Side-chain substitutions in a nanobody against a Spirosoma protein

The target was a DUF4926 domain-containing protein from Spirosoma telluris.

Target sequence: MEKSLQLLDIVALLSELPDEKLSIGQVGTIVEELADNVYEVEFADSKGRTLTTCAVEAKDLLKLTHELAV

Starting nanobody, numbered sequentially along the chain: QVQLQESGGGLVQPGGSLRLSCAASGFISSIILMRWYRQAPGEEREFVAFIVIADGVTNYADSVKGRFTISRDNGKNTLYLQMNSLKPEDTAVYFCVAGTDSMTESWGQGTQVTVSS

Computed backbone of the complex, before any changes:
Amino acid sequence: MEKSLQLLDIVALLSELPDEKLSIGQVGTIVEELADNVYEVEFADSKGRTLTTCAVEAKDLLKLTHELAV
Amino acid sequence: QVQLQESGGGLVQPGGSLRLSCAASGFISSIILMRWYRQAPGEEREFVAFIVIADGVTNYADSVKGRFTISRDNGKNTLYLQMNSLKPEDTAVYFCVAGTDSMTESWGQGTQVTVSS
């Protein structure tokens, strides 16, 4: 069974979004599905305070799994 | 808070190799993804590679693909960047960056890599 992106998934950005000052590997959270394969993703800025949201295509997102520490 | 300390930079000839290290300390259980970035003089910061902590998935910039390898040591919370076939264009300050489950970022101080004959 293939896993798909869904609300509240933690994701990493796979492309540069320079107008948003976001770069590859930046971690965000899906907050809304805007269209088929398009999601509203919430990111922290590089200073860790102001959140930025933007629309990102699913192909530019990597779902992250946070493994619980032992 | 997460603290990062890079090491392993230096001067190397074209075609040579270096291995960078980044030691993580502090609240390291919150780290979910680690990255290497670099910045050459007068340039914007450039993504180099990332590794996802939980499953080891990696991603590389096209400019380094096949020459650089990102990895980590589970027992020491240390991130590595093996750099082979170095070119003058790889000259930069290399930064280790940790992304957390709260979407915050921690940056190291950087380590200089200089590729020059």

All structures and outcomes here were computed, with each verdict resting on a predicted interface and none on a laboratory measurement.

The first candidate, R35->E/F50->S, was predicted to impair binding severely. In the starting nanobody, R35 of CDR1 hydrogen-bonded to the backbone of target I24 and G25, while F50 of CDR2 lay against target L14, I24, G25 and L62. The variant could not be placed reliably on the target. Reversing a charge and removing a ring may each have disturbed this largely nonpolar patch.

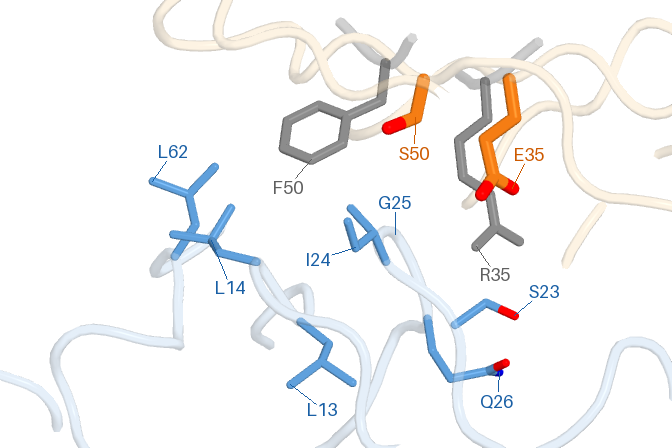
R35->E and F50->S near target I24, G25 and L62, with old side chains in gray, new ones in orange and target residues in blue. Each close-up shows one of several predicted models, with close polar atoms joined by dashes; the text counts only contacts that most of the models share.

T100->V, in CDR3, was predicted to be tolerated, with no appreciable change. The threonine had only grazed target V27, and the similarly shaped valine made no lasting contact. The starting design remained the current lead.

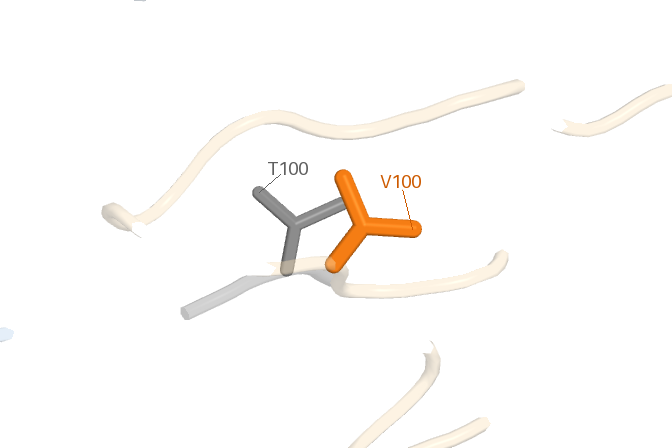
T100->V, with no target residue near enough to be drawn.

With L33->F/E105->D, the modelled interface deteriorated. L33 in CDR1 had rested on target G25 and L64, whereas E105 in CDR3 only brushed target Q26 and S46. No dependable binding mode emerged. A rigid ring may have fitted the leucine's place poorly, although the shortened acid could also have contributed.

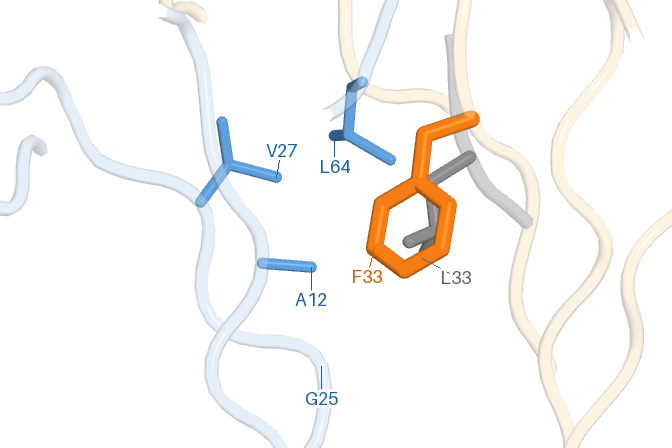
L33->F beside target G25, V27 and L64.

I32->G/F50->Q was expected to hurt badly. I32 in CDR1 had covered target V27, L64 and H66, and the variant's position on the target was uncertain. Deleting that side chain while exchanging the F50 ring for a polar amide probably removed too much nonpolar surface.

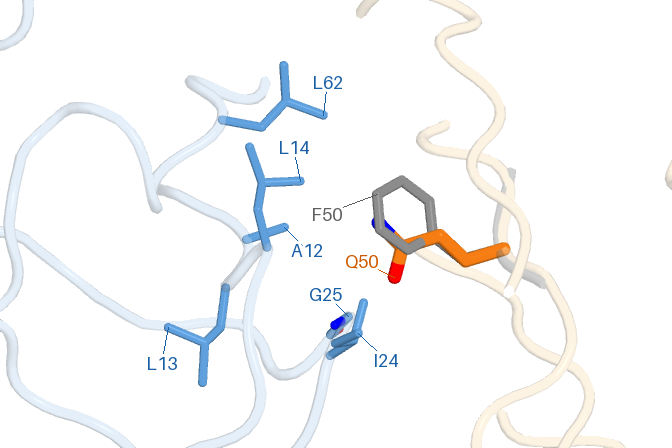
F50->Q, overlaid on the earlier pose, near target L14, I24 and L62.

The CDR2 pair V52->L/N59->K was predicted to destabilize the complex greatly. V52 had packed against target L64, and N59 lay at the fringe of target L14 and I24. The variant found no reliable orientation, perhaps because leucine crowded the contact or lysine brought a charge too near hydrophobic residues.

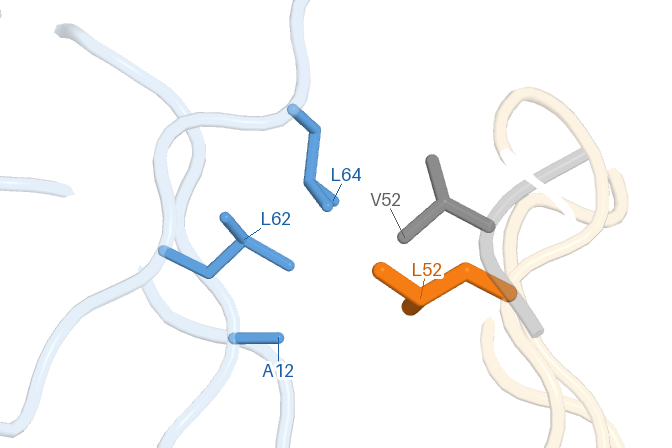
V52->L near target A12, L62 and L64.

For F50->V/D101->S, the prediction was a steep loss of binding. Besides shrinking the ring at 50 to a short branched group, it replaced the CDR3 aspartate that hydrogen-bonded to target H66. The modelled arrangement was unreliable, and the two substitutions could not be judged separately.

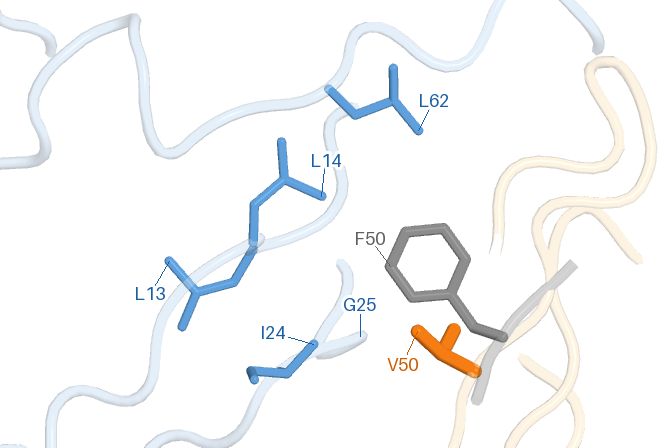
F50->V facing target L14, I24, G25 and L62.

L33->V/R35->A was predicted to be highly damaging. Both CDR1 residues had touched target G25, with L33 also reaching target L64, and the variant lacked a well-defined placement. Shortening both side chains may have left a gap over the glycine, which has no side chain of its own to fill one.

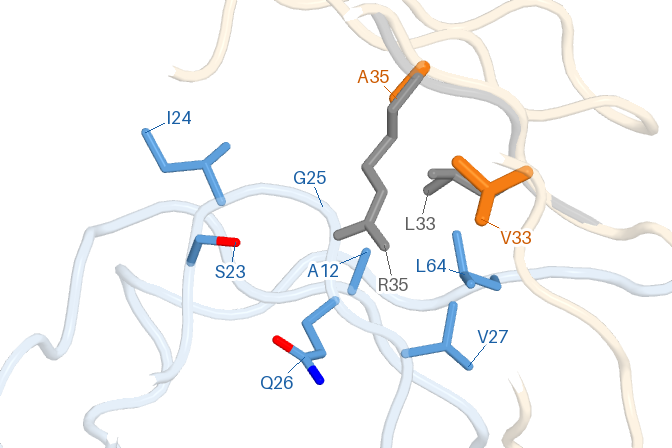
L33->V and R35->A, overlaid on the earlier pose, near target I24, G25 and L64.

E105->P left the modelled interface about as good as before. Proline settled against target S46, which the glutamate had scarcely reached. The acid thus appeared dispensable, but the substitution was not kept.

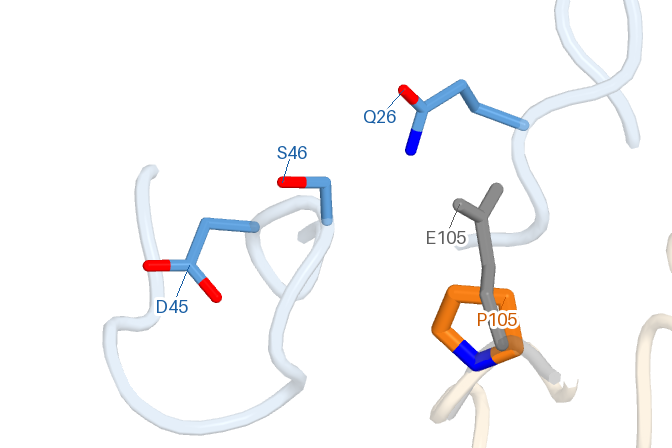
E105->P near target Q26, D45 and S46.

R35->I/M103->L was predicted to improve binding and became the current lead. I35 still lay on target G25 but gave up the arginine's backbone hydrogen bonds, so those were evidently not essential. In CDR3, M103 had contacted target V27 and G28, whereas L103 met target I10, G28 and T29. Branched hydrocarbons may have suited these strand surfaces better, though neither substitution was tried alone.

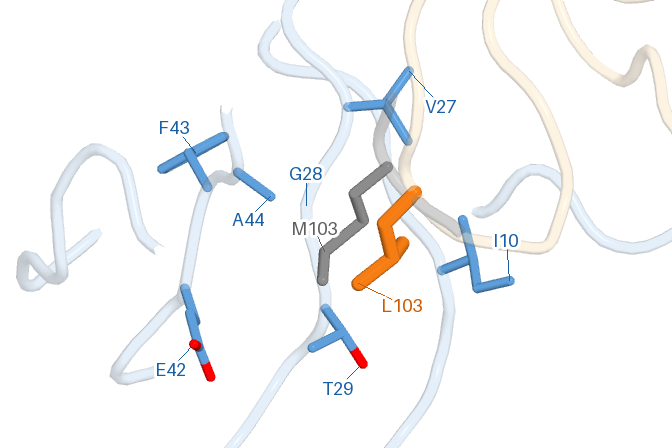
M103->L among target I10, V27, G28 and T29.

The modelled interface deteriorated sharply with F50->W/L103->T. Both positions had supplied nonpolar contacts, F50 around target L14 and L62, and L103 around target I10 and G28. No trustworthy docking remained. Tryptophan may have been too large for the first site, or threonine too short and polar for the second.

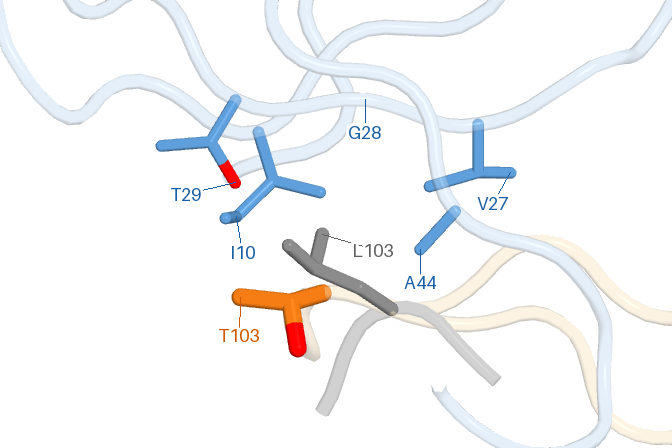
L103->T near target I10, G28 and T29.

L33->R/E105->R was expected to hurt considerably. L33 had packed against target G25 and L64, while E105 merely skirted target G25 to V27 and S46. The variant's placement was unresolved. A charge in the leucine's nonpolar setting was a plausible cause, since burying one is costly.

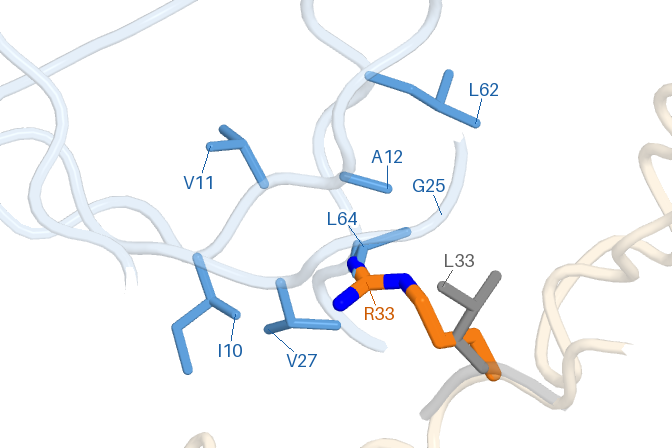
L33->R, overlaid on the earlier pose, near target A12, V27 and L64.

The CDR3 candidate L103->F/E105->V was predicted to be very damaging. It put a ring where leucine had fitted against target I10, G28 and T29, and no convincing complex formed in the model. Since proline had been tolerated at the peripheral position 105, the ring was the likelier culprit.

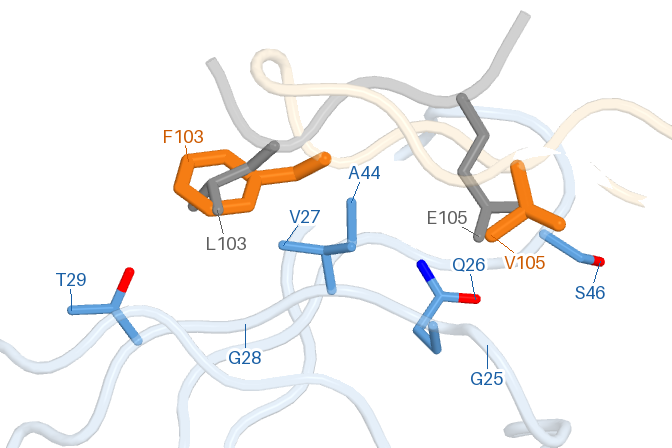
L103->F and E105->V near target Q26, G28, T29 and S46.

I32->F was predicted to impair binding. Isoleucine had touched target I10, L64 and H66, but phenylalanine kept only L64. Binder L33 also lost target L64, and binder L103 lost target T29, suggesting that the bulkier residue displaced its surroundings.

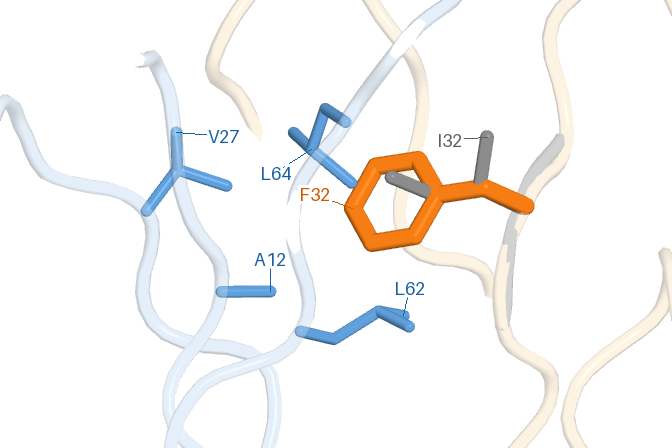
I32->F near target V27, L62 and L64, with the old binder overlaid on the new pose.

I28->T/E105->R was predicted to be advantageous and was adopted as the current lead. Position 28 in CDR1 had no persistent target contact before or after. R105, unlike the loosely placed glutamate, hydrogen-bonded to target Q26 and packed against it, while binder F50 gained target A12 and binder L103 gained target V27. The long, hydrogen-bond-donating arginine was the more evident explanation, though it was not isolated. Its acceptance here also pointed to L33->R as the trouble in the earlier double arginine candidate.

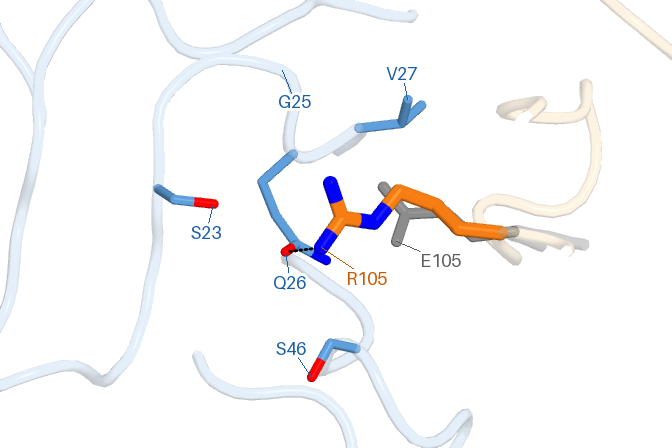
E105->R beside target Q26, V27 and S46.

F50->Y/V57->L, both in CDR2, was predicted to weaken binding drastically. F50 had been surrounded by target A12, L14, I24, G25 and L62, with V57 just reaching L62. The variant could not be positioned with confidence. Tyrosine's hydroxyl may have lacked room or a partner there, or the larger leucine may have interfered.

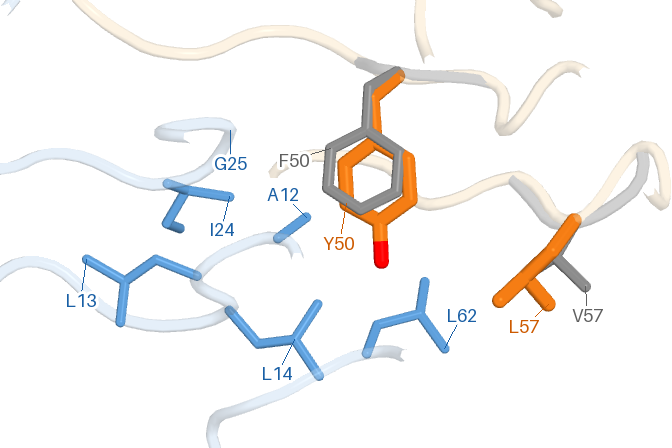
F50->Y and V57->L, overlaid on the earlier pose, near target L14, I24 and L62.

With F50->L, the modelled interface improved, and this candidate became the current lead. Leucine only grazed target L14 and L62, giving up the ring's broad contact. Elsewhere, binder N59 gained target L14, and binder L103 exchanged target V27 and G28 for I10 and A44, while binder L33 lost target G25. These contacts did not clearly explain the gain. A somewhat smaller hydrophobic residue may have let the nanobody settle differently, although the still shorter valine had fared poorly in its paired trial.

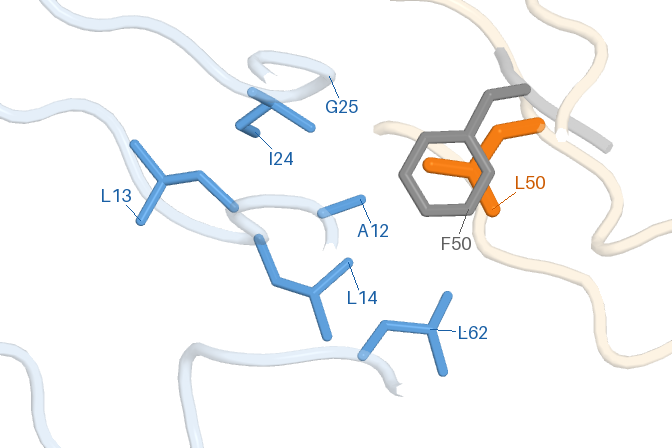
F50->L facing target L14, I24 and L62.

D55->Q, in CDR2, was predicted to destabilize the complex substantially. In the current lead, D55 hydrogen-bonded to target H66 and packed against it, whereas glutamine made both kinds of contact with target T65. Binder I32 lost T65, and binder R105 lost target V27. The short carboxylate probably matched the histidine in a way that a longer, neutral amide could not.

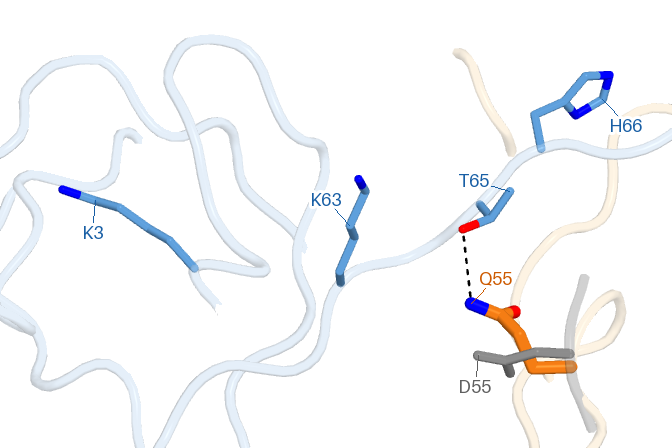
D55->Q near target K63, T65 and H66.

I32->F, tried again on the newer lead, was expected to hurt severely. Isoleucine now contacted target I10, L64 and T65, and with phenylalanine the binding mode became uncertain. The same substitution had thus been unfavorable in two backgrounds, consistent with a site ill suited to a ring.

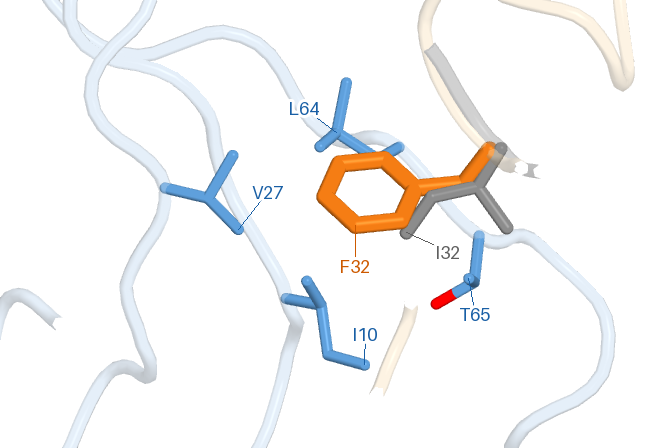
I32->F, overlaid on the earlier pose, near target I10, L64 and T65.

The CDR3 pair G99->A/S102->R was predicted to stabilize the complex and was carried forward. A99 lightly touched target V27, where glycine had made no regular contact, and R102 stayed at the margin of target G48, as serine had. Packing on V27 passed from binder R105 to binder L103. Such small changes left the gain largely unexplained, though alanine may have stiffened the loop.

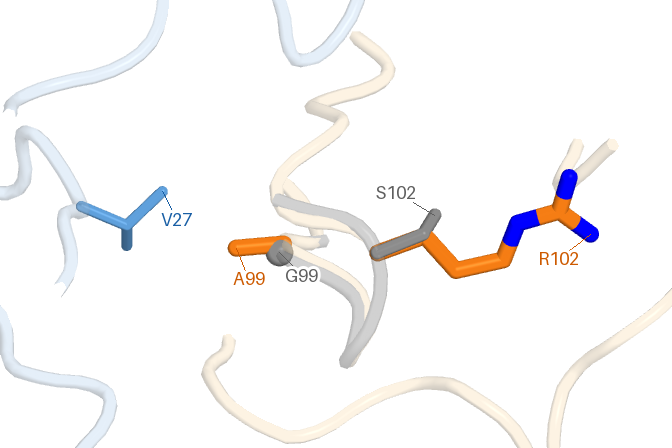
G99->A and S102->R, with target V27.

That candidate was the best design overall, with a confidently modelled interface and much better predicted binding than the starting nanobody. It carried I28->T/R35->I/F50->L/G99->A/S102->R/M103->L/E105->R.

Final sequence: QVQLQESGGGLVQPGGSLRLSCAASGFTSSIILMIWYRQAPGEEREFVALIVIADGVTNYADSVKGRFTISRDNGKNTLYLQMNSLKPEDTAVYFCVAATDRLTRSWGQGTQVTVSS

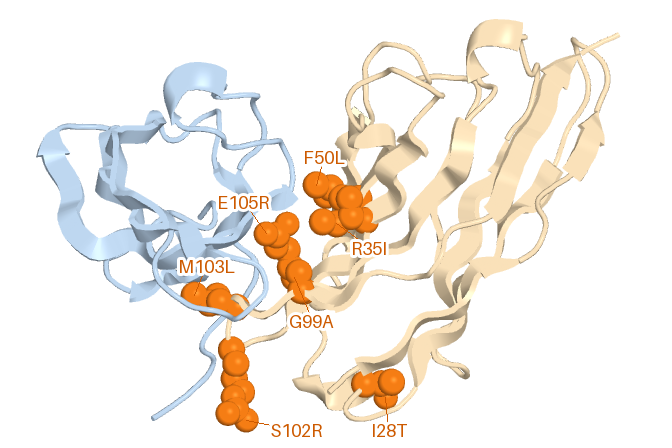
The final complex, with the target in pale blue, the binder in pale orange and the substituted side chains as orange spheres.

For this target, the predictions favored medium-sized aliphatic side chains across the nonpolar face. Binder I32, L33 and V52 gathered around target L64, I35 covered target G25, and L103 spanned target I10, V27, G28 and A44. Leucine was preferred to phenylalanine at 50 despite touching less. Framework Y37 and F47, never varied, met target I24 through a backbone hydrogen bond and packing, respectively, while binder N59 and T104 rested on target L14 and K47.

At the polar edges, the predictions favored aspartate at 55, bonded to target H66, and arginine at 105, bonded to target Q26 and, backbone to backbone, to target S46. Position 100 accepted threonine or valine. The clearest things to avoid were phenylalanine at 32 and glutamine at 55, each tested alone. On the weaker evidence of paired substitutions, the predictions also disfavored rings at 33 and 103, a charge at 33, larger residues at 50 and 52, and small or polar replacements for the aliphatic residues that carried the interface.